A glutamine on a helix, a polar side chain set just before a patch of alanine, isoleucine and valine, marks this site on the DNA-binding protein GAH_00148. The binder is a nanobody, numbered sequentially along its chain rather than by an antibody scheme. All structures and outcomes here are computed, with no experiment behind them.

Target: MDDLEEIRRRKLMELQAQRQKELEELARQEEMARKIQEQKKAILRVILEPEARERLTRIRLAHPEVAEAVENQLIALAQSGRLRSKISDEMLKEILRRAMPQKRETKIIRK

Starting nanobody: QVQLQESGGGVVGPGGSLRLACAFSGRTSGILFVAWFRQTPGEERDFVAAILLANGTPSYGDFVEGRFTITRDNAKNTVNLQMNFLKPEDTADYYCAALRGVSPGELETYWGQGTQVTVSS

Predicted complex (target, then binder):
């Protein structure tokens, strides 16, 4: 009986330690993700016209993977030094059209 | 690795002008832009202006309404913010920031210590 209680107590402590380690790693990953998103927001604010930035925000709500891909392409364009002016809403629409070549049945509503 | 030093803050009356300067040094290759942010107590930092270092293109926050002008002096590694027609709501700590590309998709942000701007009513 005393041995069985000690085994249960040891197992509980091990499970709690494992859970604490998992929670700490999750918190670290969330903090890194927040920092990355803040940096991306900063550069996108500088390189996009307001209307284009608003459109990209709407796309992020509906299609976060598409928004992420386009954002990374825009940031890479800025890093290359080939950006001559801010990206207008018209330019963003063209970039989106090329980045989302949905051919047939599964497509984004255009209007 | 990038050091930023602000100057030019102070106290001015409504309608007055101030010129902030941000001198940047250290590992300056790969800096994409230098920006100004401002912060009032209890708020997140608010975007004021930025300038792309590759081509000098400026960007401004909506509240600026044509009152501020950001420029750079390549010879001095300095970015200036000319602030005109100052209002009491422009009172804040103004921070210079640099965003540097480390590698494709990896960015680092550097902040200065800040300079206080007070517009007394």

Do T to L at position 57 and A to S at position 97 make the starting nanobody a better or a worse binder? A better one, by prediction. Neither old residue has a steady contact, whereas L57 in CDR2 rests against target S85 and S97 in CDR3 hydrogen-bonds to target Q39. Binder R45 also gains a salt bridge to target E38, while binder S59 loses its bond to target K86. Either mutation could be responsible, and both are carried forward.

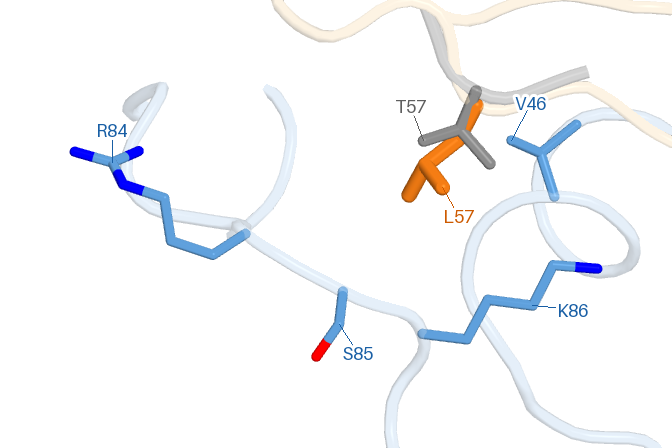
T to L at position 57 near target S85, with the old binder laid onto the new pose, the old side chain gray, the new one orange and target residues blue. Only one of the repeated predictions is pictured each time, with dashes for its possible hydrogen bonds; the text goes by what most predictions agree on, which may be fewer bonds.

Does S to Y at position 59 compromise recognition? Yes, predicted recognition suffers badly. This CDR2 serine hydrogen-bonds to the backbone of target R45 and lies against target V46. The variant cannot be placed reliably, perhaps because the ring is too large for so close an approach.

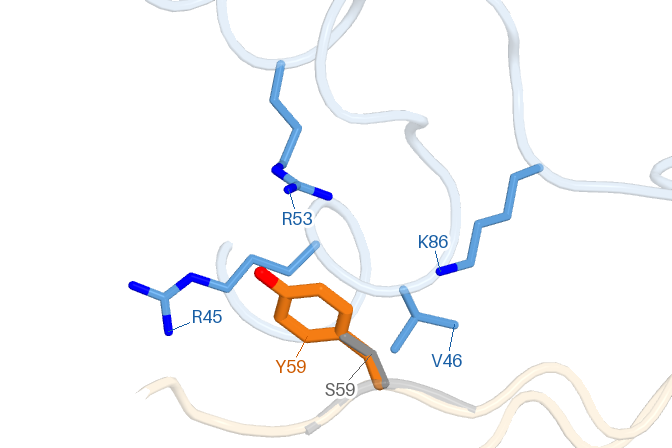
S to Y at position 59, beside target R45 and V46.

If the best design so far acquires L to A at position 52 and L to P at position 99, which way does binding move? Downward, the prediction says. L52 in CDR2 covers target I43 and V46, and L99 in CDR3 touches target Q39. No dependable pose emerges. Alanine removes nonpolar surface and proline constrains the loop, so either may be at fault.

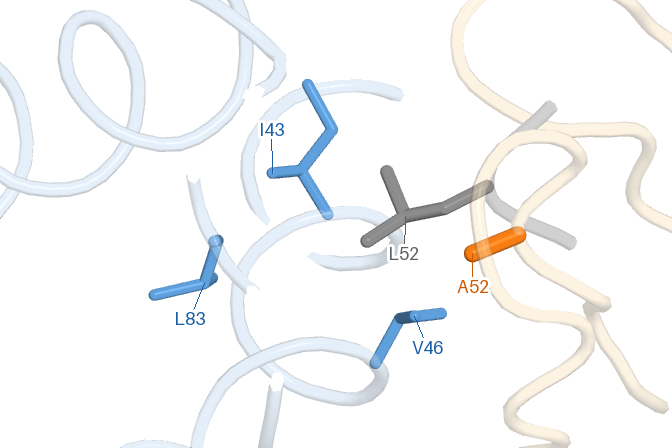
L to A at position 52, near target I43 and V46.

How does a variant with L to H at position 57 and L to F at position 99 fare? It is predicted to fare worse. H57 still meets target S85, and F99 reaches target A42 as well as Q39. But the pose shifts, gaining hydrogen bonds elsewhere while losing the salt bridge to target E38 and binder L32's contact with target I43. Those losses may outweigh the gains.

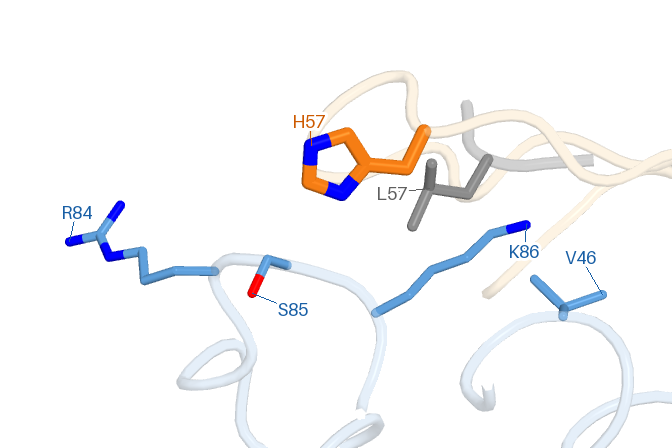
L to H at position 57, near target S85 and K86.

Would V to K at position 102 mature affinity? No, predicted affinity stays about flat. The CDR3 valine has no steady contact and the lysine only grazes target Q79, suggesting a position that faces mostly solvent. The mutation is not kept.

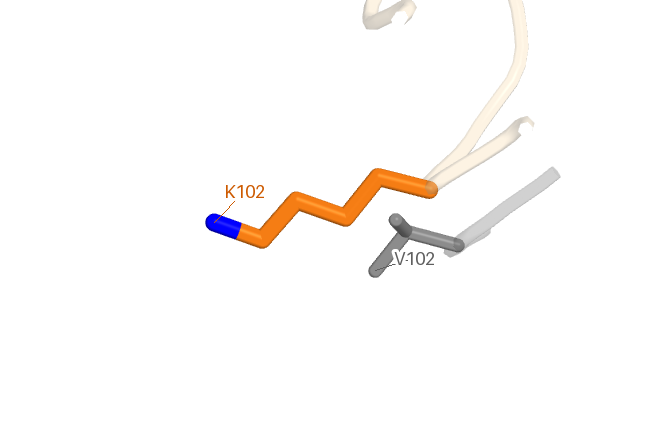
V to K at position 102, with no target residue close enough to draw.

Is the binder better or worse with A to K at position 50? Far worse, as modelled. This CDR2 alanine just brushes target V46, and the lysine variant finds no convincing pose. A long, charged side chain probably cannot fit beside that nonpolar surface.

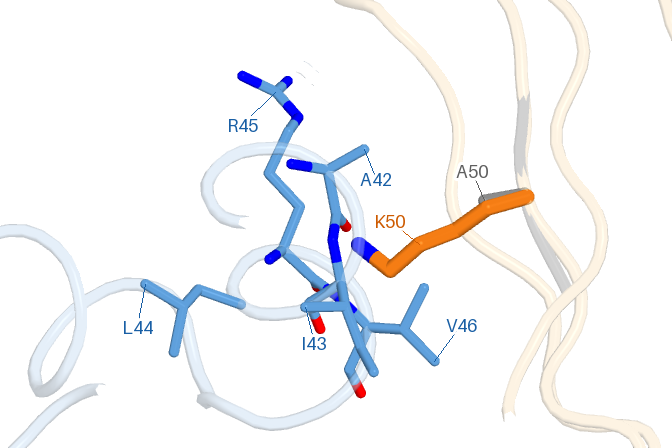
A to K at position 50 near target A42 and V46, with the variant laid onto the earlier design's pose.

Does L to I at position 99 impair recognition? Yes, according to the prediction. The leucine lies against target Q39, while the isoleucine variant has no trustworthy placement. The two are equal in size, so branching next to the backbone may be the problem.

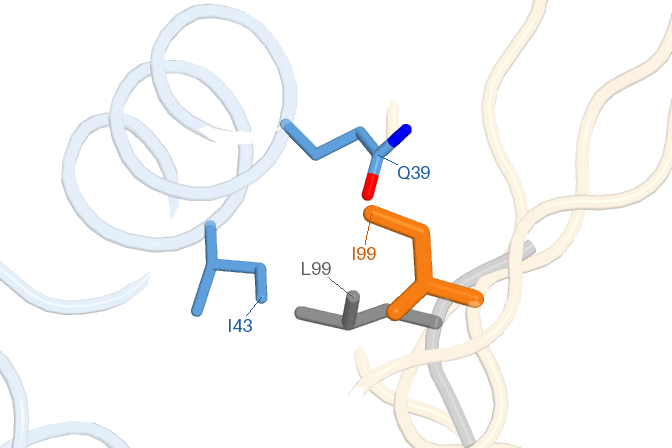
L to I at position 99, beside target Q39 and I43.

Where would L to Q at position 52 send binding? Sharply downward, by prediction. The leucine sits on target I43 and V46, and with glutamine the complex becomes uncertain. This trial changes position 52 alone, and suggests that a polar amide is a poor cover for that greasy patch.

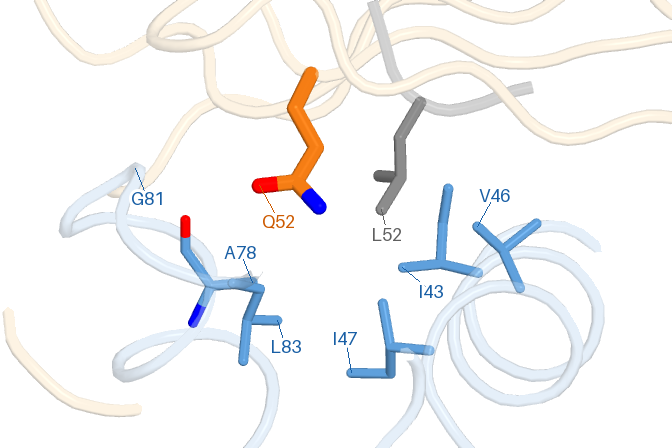
L to Q at position 52, near target I43, V46 and I47.

How do F to I at position 33 and G to R at position 101 compare with the best design so far? The pair is expected to do worse. In CDR1, F33 touches target A42 and I43, but I33 keeps only I43. In CDR3, R101 hydrogen-bonds to target Q79, which the glycine merely skims. The new bond may not repay the lost packing, though the two effects cannot be separated.

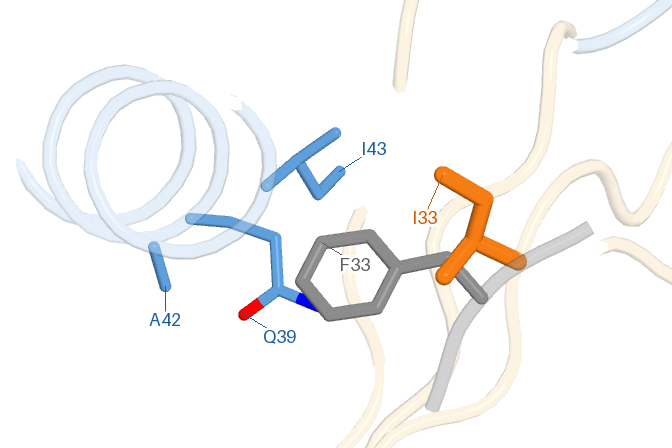
F to I at position 33, near target A42 and I43.

Is T to K at position 109 an affinity-maturing mutation? No, it severely erodes predicted affinity. The CDR3 threonine hydrogen-bonds to target Q39, and the lysine variant yields no reliable complex. Besides removing the hydroxyl, it may bring positive charge too near target K35 and K40.

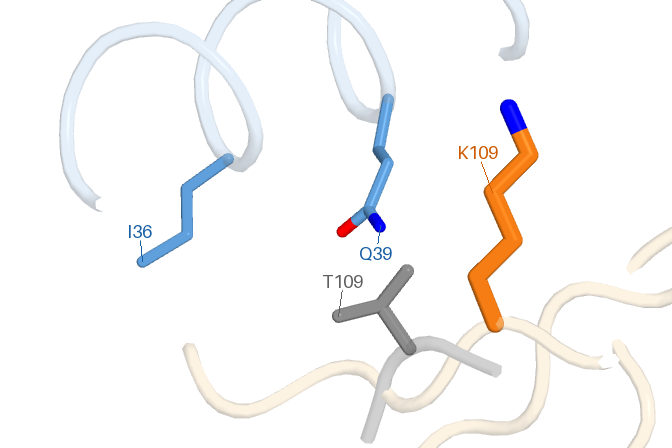
T to K at position 109, beside target I36 and Q39.

Do F to W at position 33 and G to N at position 101 give a better or a worse binder? A worse one, as computed. W33 adds target Q39 and V46 to the phenylalanine's contacts, and N101 hydrogen-bonds to target Q79. However, the backbone of binder A98 loses its bond to target Q39. The bulky indole may crowd that glutamine, although the asparagine could also contribute.

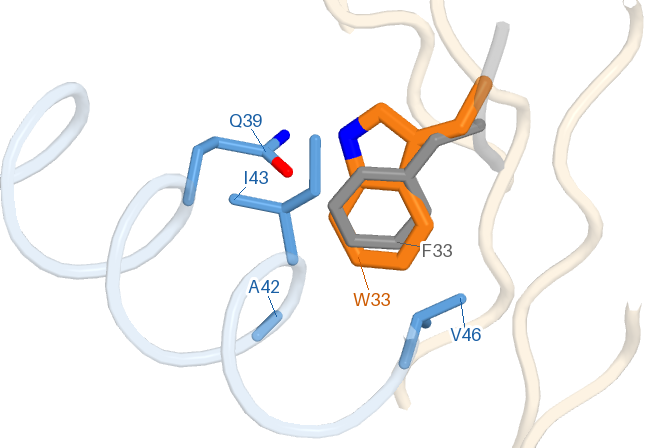
F to W at position 33, among target Q39, A42, I43 and V46.

Is recognition compromised by F to I at position 33 with S to N at position 97? Yes, it is predicted to weaken. F33 lies on target A42 and I43, and S97 bonds to target Q39, but the variant's pose is too uncertain to show what replaces these contacts. Either mutation could be the cause.

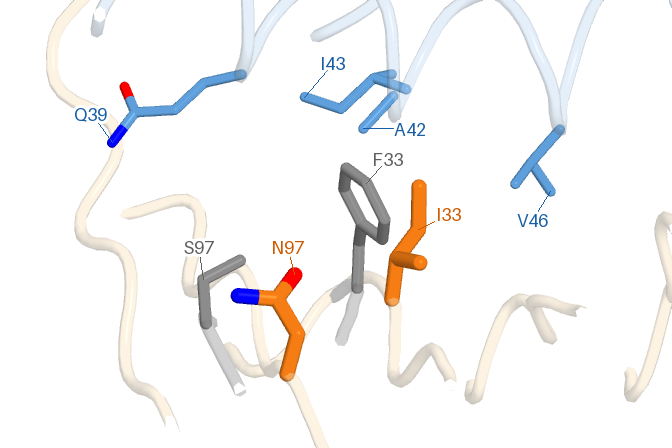
F to I at position 33 and S to N at position 97, near target Q39, A42 and I43.

With N to Q at position 55 and L to P at position 99, which way does binding go? Down, in the model. N55 in CDR2 hydrogen-bonds to the backbone of target L83, and L99 touches target Q39. The variant has no clear placement. Proline appears in an earlier losing pair too, so the longer amide cannot be judged separately.

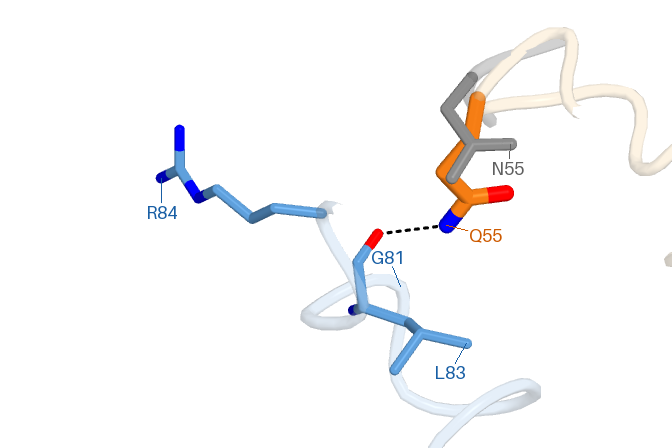
N to Q at position 55, near target L83 and R84.

How does F to L at position 33 fare on its own? Far better, by prediction, and it joins the best design so far. Leucine keeps target A42 and I43 and adds V46. Tryptophan also reaches V46, so reach alone is an unlikely explanation. Leucine probably fits the patch without crowding its neighbours.

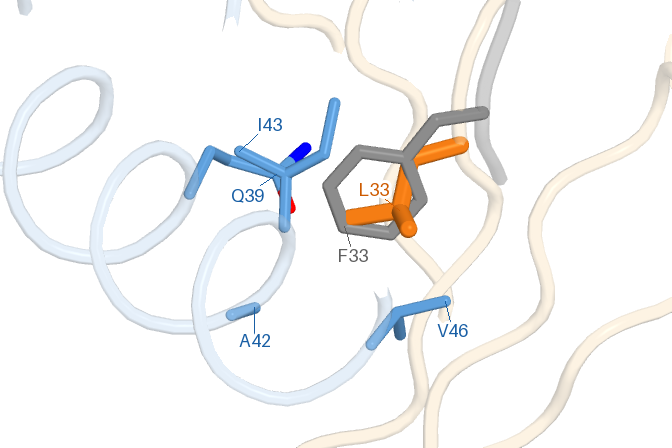
F to L at position 33, beside target A42, I43 and V46.

Would L to I at position 99 with G to I at position 101 mature affinity? No, predicted affinity falls steeply. I101 makes firmer contact with target Q79 than glycine does, but I99 keeps only I43 of the leucine's target partners, Q39 and I43. The pose shifts, parting binder L33 from target A42 and breaking the salt bridge to target E38. This agrees with isoleucine's earlier showing at 99, though I101 may add to the harm.

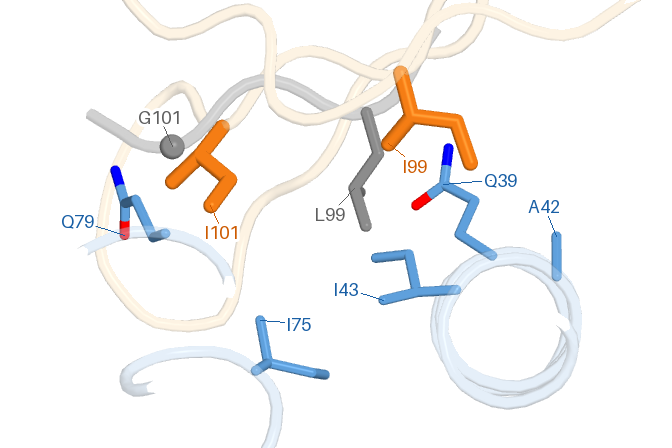
L to I at position 99 and G to I at position 101, near target Q39, I43 and Q79.

Does L to G at position 32 leave a better or a worse binder? A much worse one, as predicted. This CDR1 leucine spans target I43 and Q79, whereas glycine scarcely reaches Q79, and binder L33 also loses target V46. The side chain seems both to fill space and to steady the loop.

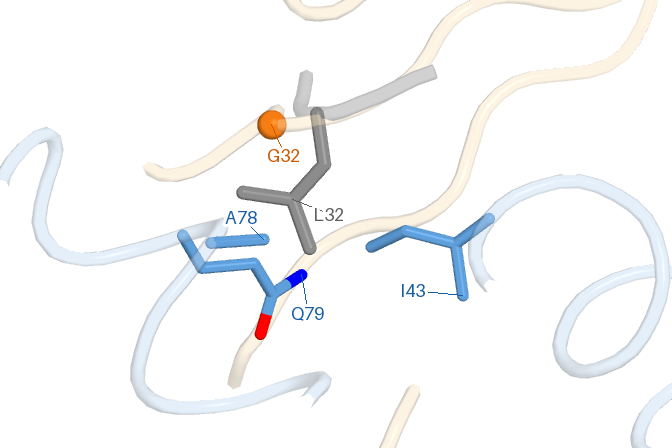
L to G at position 32, near target I43, A78 and Q79.

Do S to R at position 103 and T to Y at position 109 compromise recognition? No, predicted recognition improves, and both are kept. Position 103 in CDR3 bonds to target Q79 through its backbone either way. Y109 gives up the threonine's hydrogen bond to target Q39 and its contact with K35, but lies along I36, Q39 and K40. Binder S97 also loses its bond to Q39, while framework F37 and R45 gain packing against that helix. The broad ring plausibly helps, but no trial isolates it.

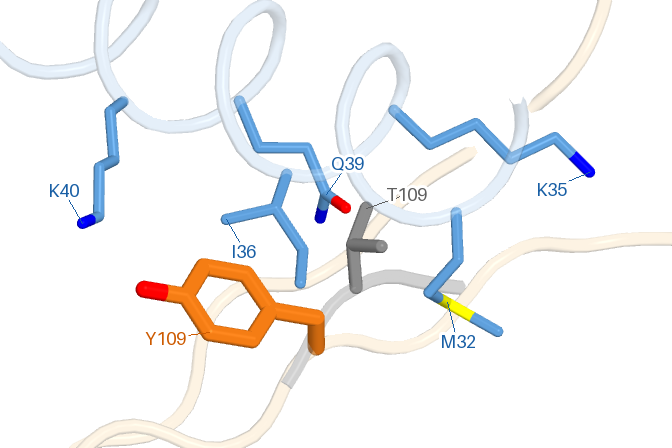
T to Y at position 109, beside target I36, Q39 and K40.

If the best design so far takes S to T at position 59 and A to L at position 98, where does binding move? Probably nowhere, as the prediction stays about level. T59 still touches target R45 and V46 but trades the bond to R45's backbone for one to target K86. Position 98 in CDR3 keeps its backbone bond to target Q39. Elsewhere, binder D62 gains a salt bridge to target R45 and binder P58 loses its backbone bond to K86. The exchanges seem to cancel, and neither mutation is kept.

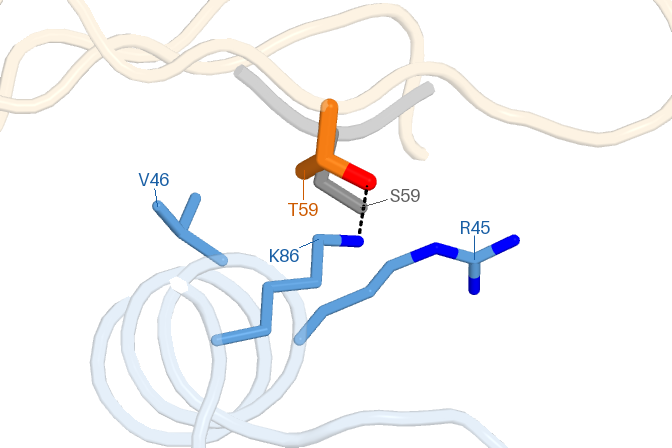
S to T at position 59, near target R45, V46 and K86.

The best design overall carries L33, L57, S97, R103 and Y109. It is predicted to bind far better than the start, with moderate confidence in the modelled interface.

Final nanobody: QVQLQESGGGVVGPGGSLRLACAFSGRTSGILLVAWFRQTPGEERDFVAAILLANGLPSYGDFVEGRFTITRDNAKNTVNLQMNFLKPEDTADYYCSALRGVRPGELEYYWGQGTQVTVSS

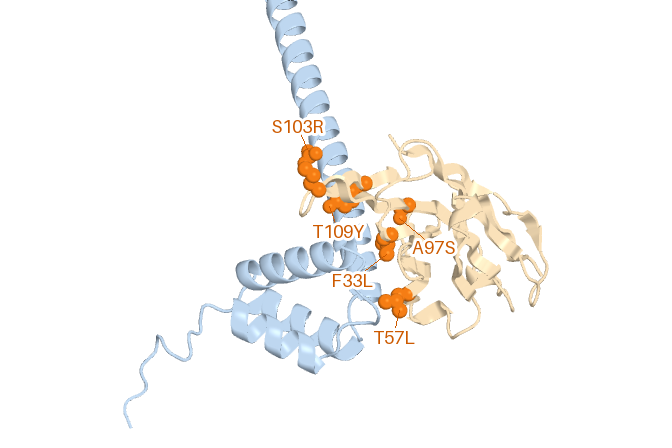
The final complex, with the target pale blue, the binder pale orange and side chains that differ from the start as orange spheres.

The predictions favor a closely fitted nonpolar cover over target A42, I43 and V46, supplied by leucines at binder positions 32, 33, 52 and 99. They favor small residues at binder positions 50 and 59. Around target Q39, the preferred design has backbone hydrogen bonds from binder positions 98 and 110 and a tyrosine at 109, though that tyrosine is tested only alongside R103. At the edges, binder R45 pairs with target E31 and E38, and binder N55 and L57 meet the target loop at L83 and S85.

The predictions disfavor lysine at binder positions 50 and 109, tyrosine at 59, glutamine at 52, glycine at 32 and isoleucine at 99. Every variant that replaces L99 or G101 does worse, though G101 is never changed alone. Extra contacts with target Q79 do not rescue those designs, so the fit around target Q39 and the nonpolar patch appears to come first.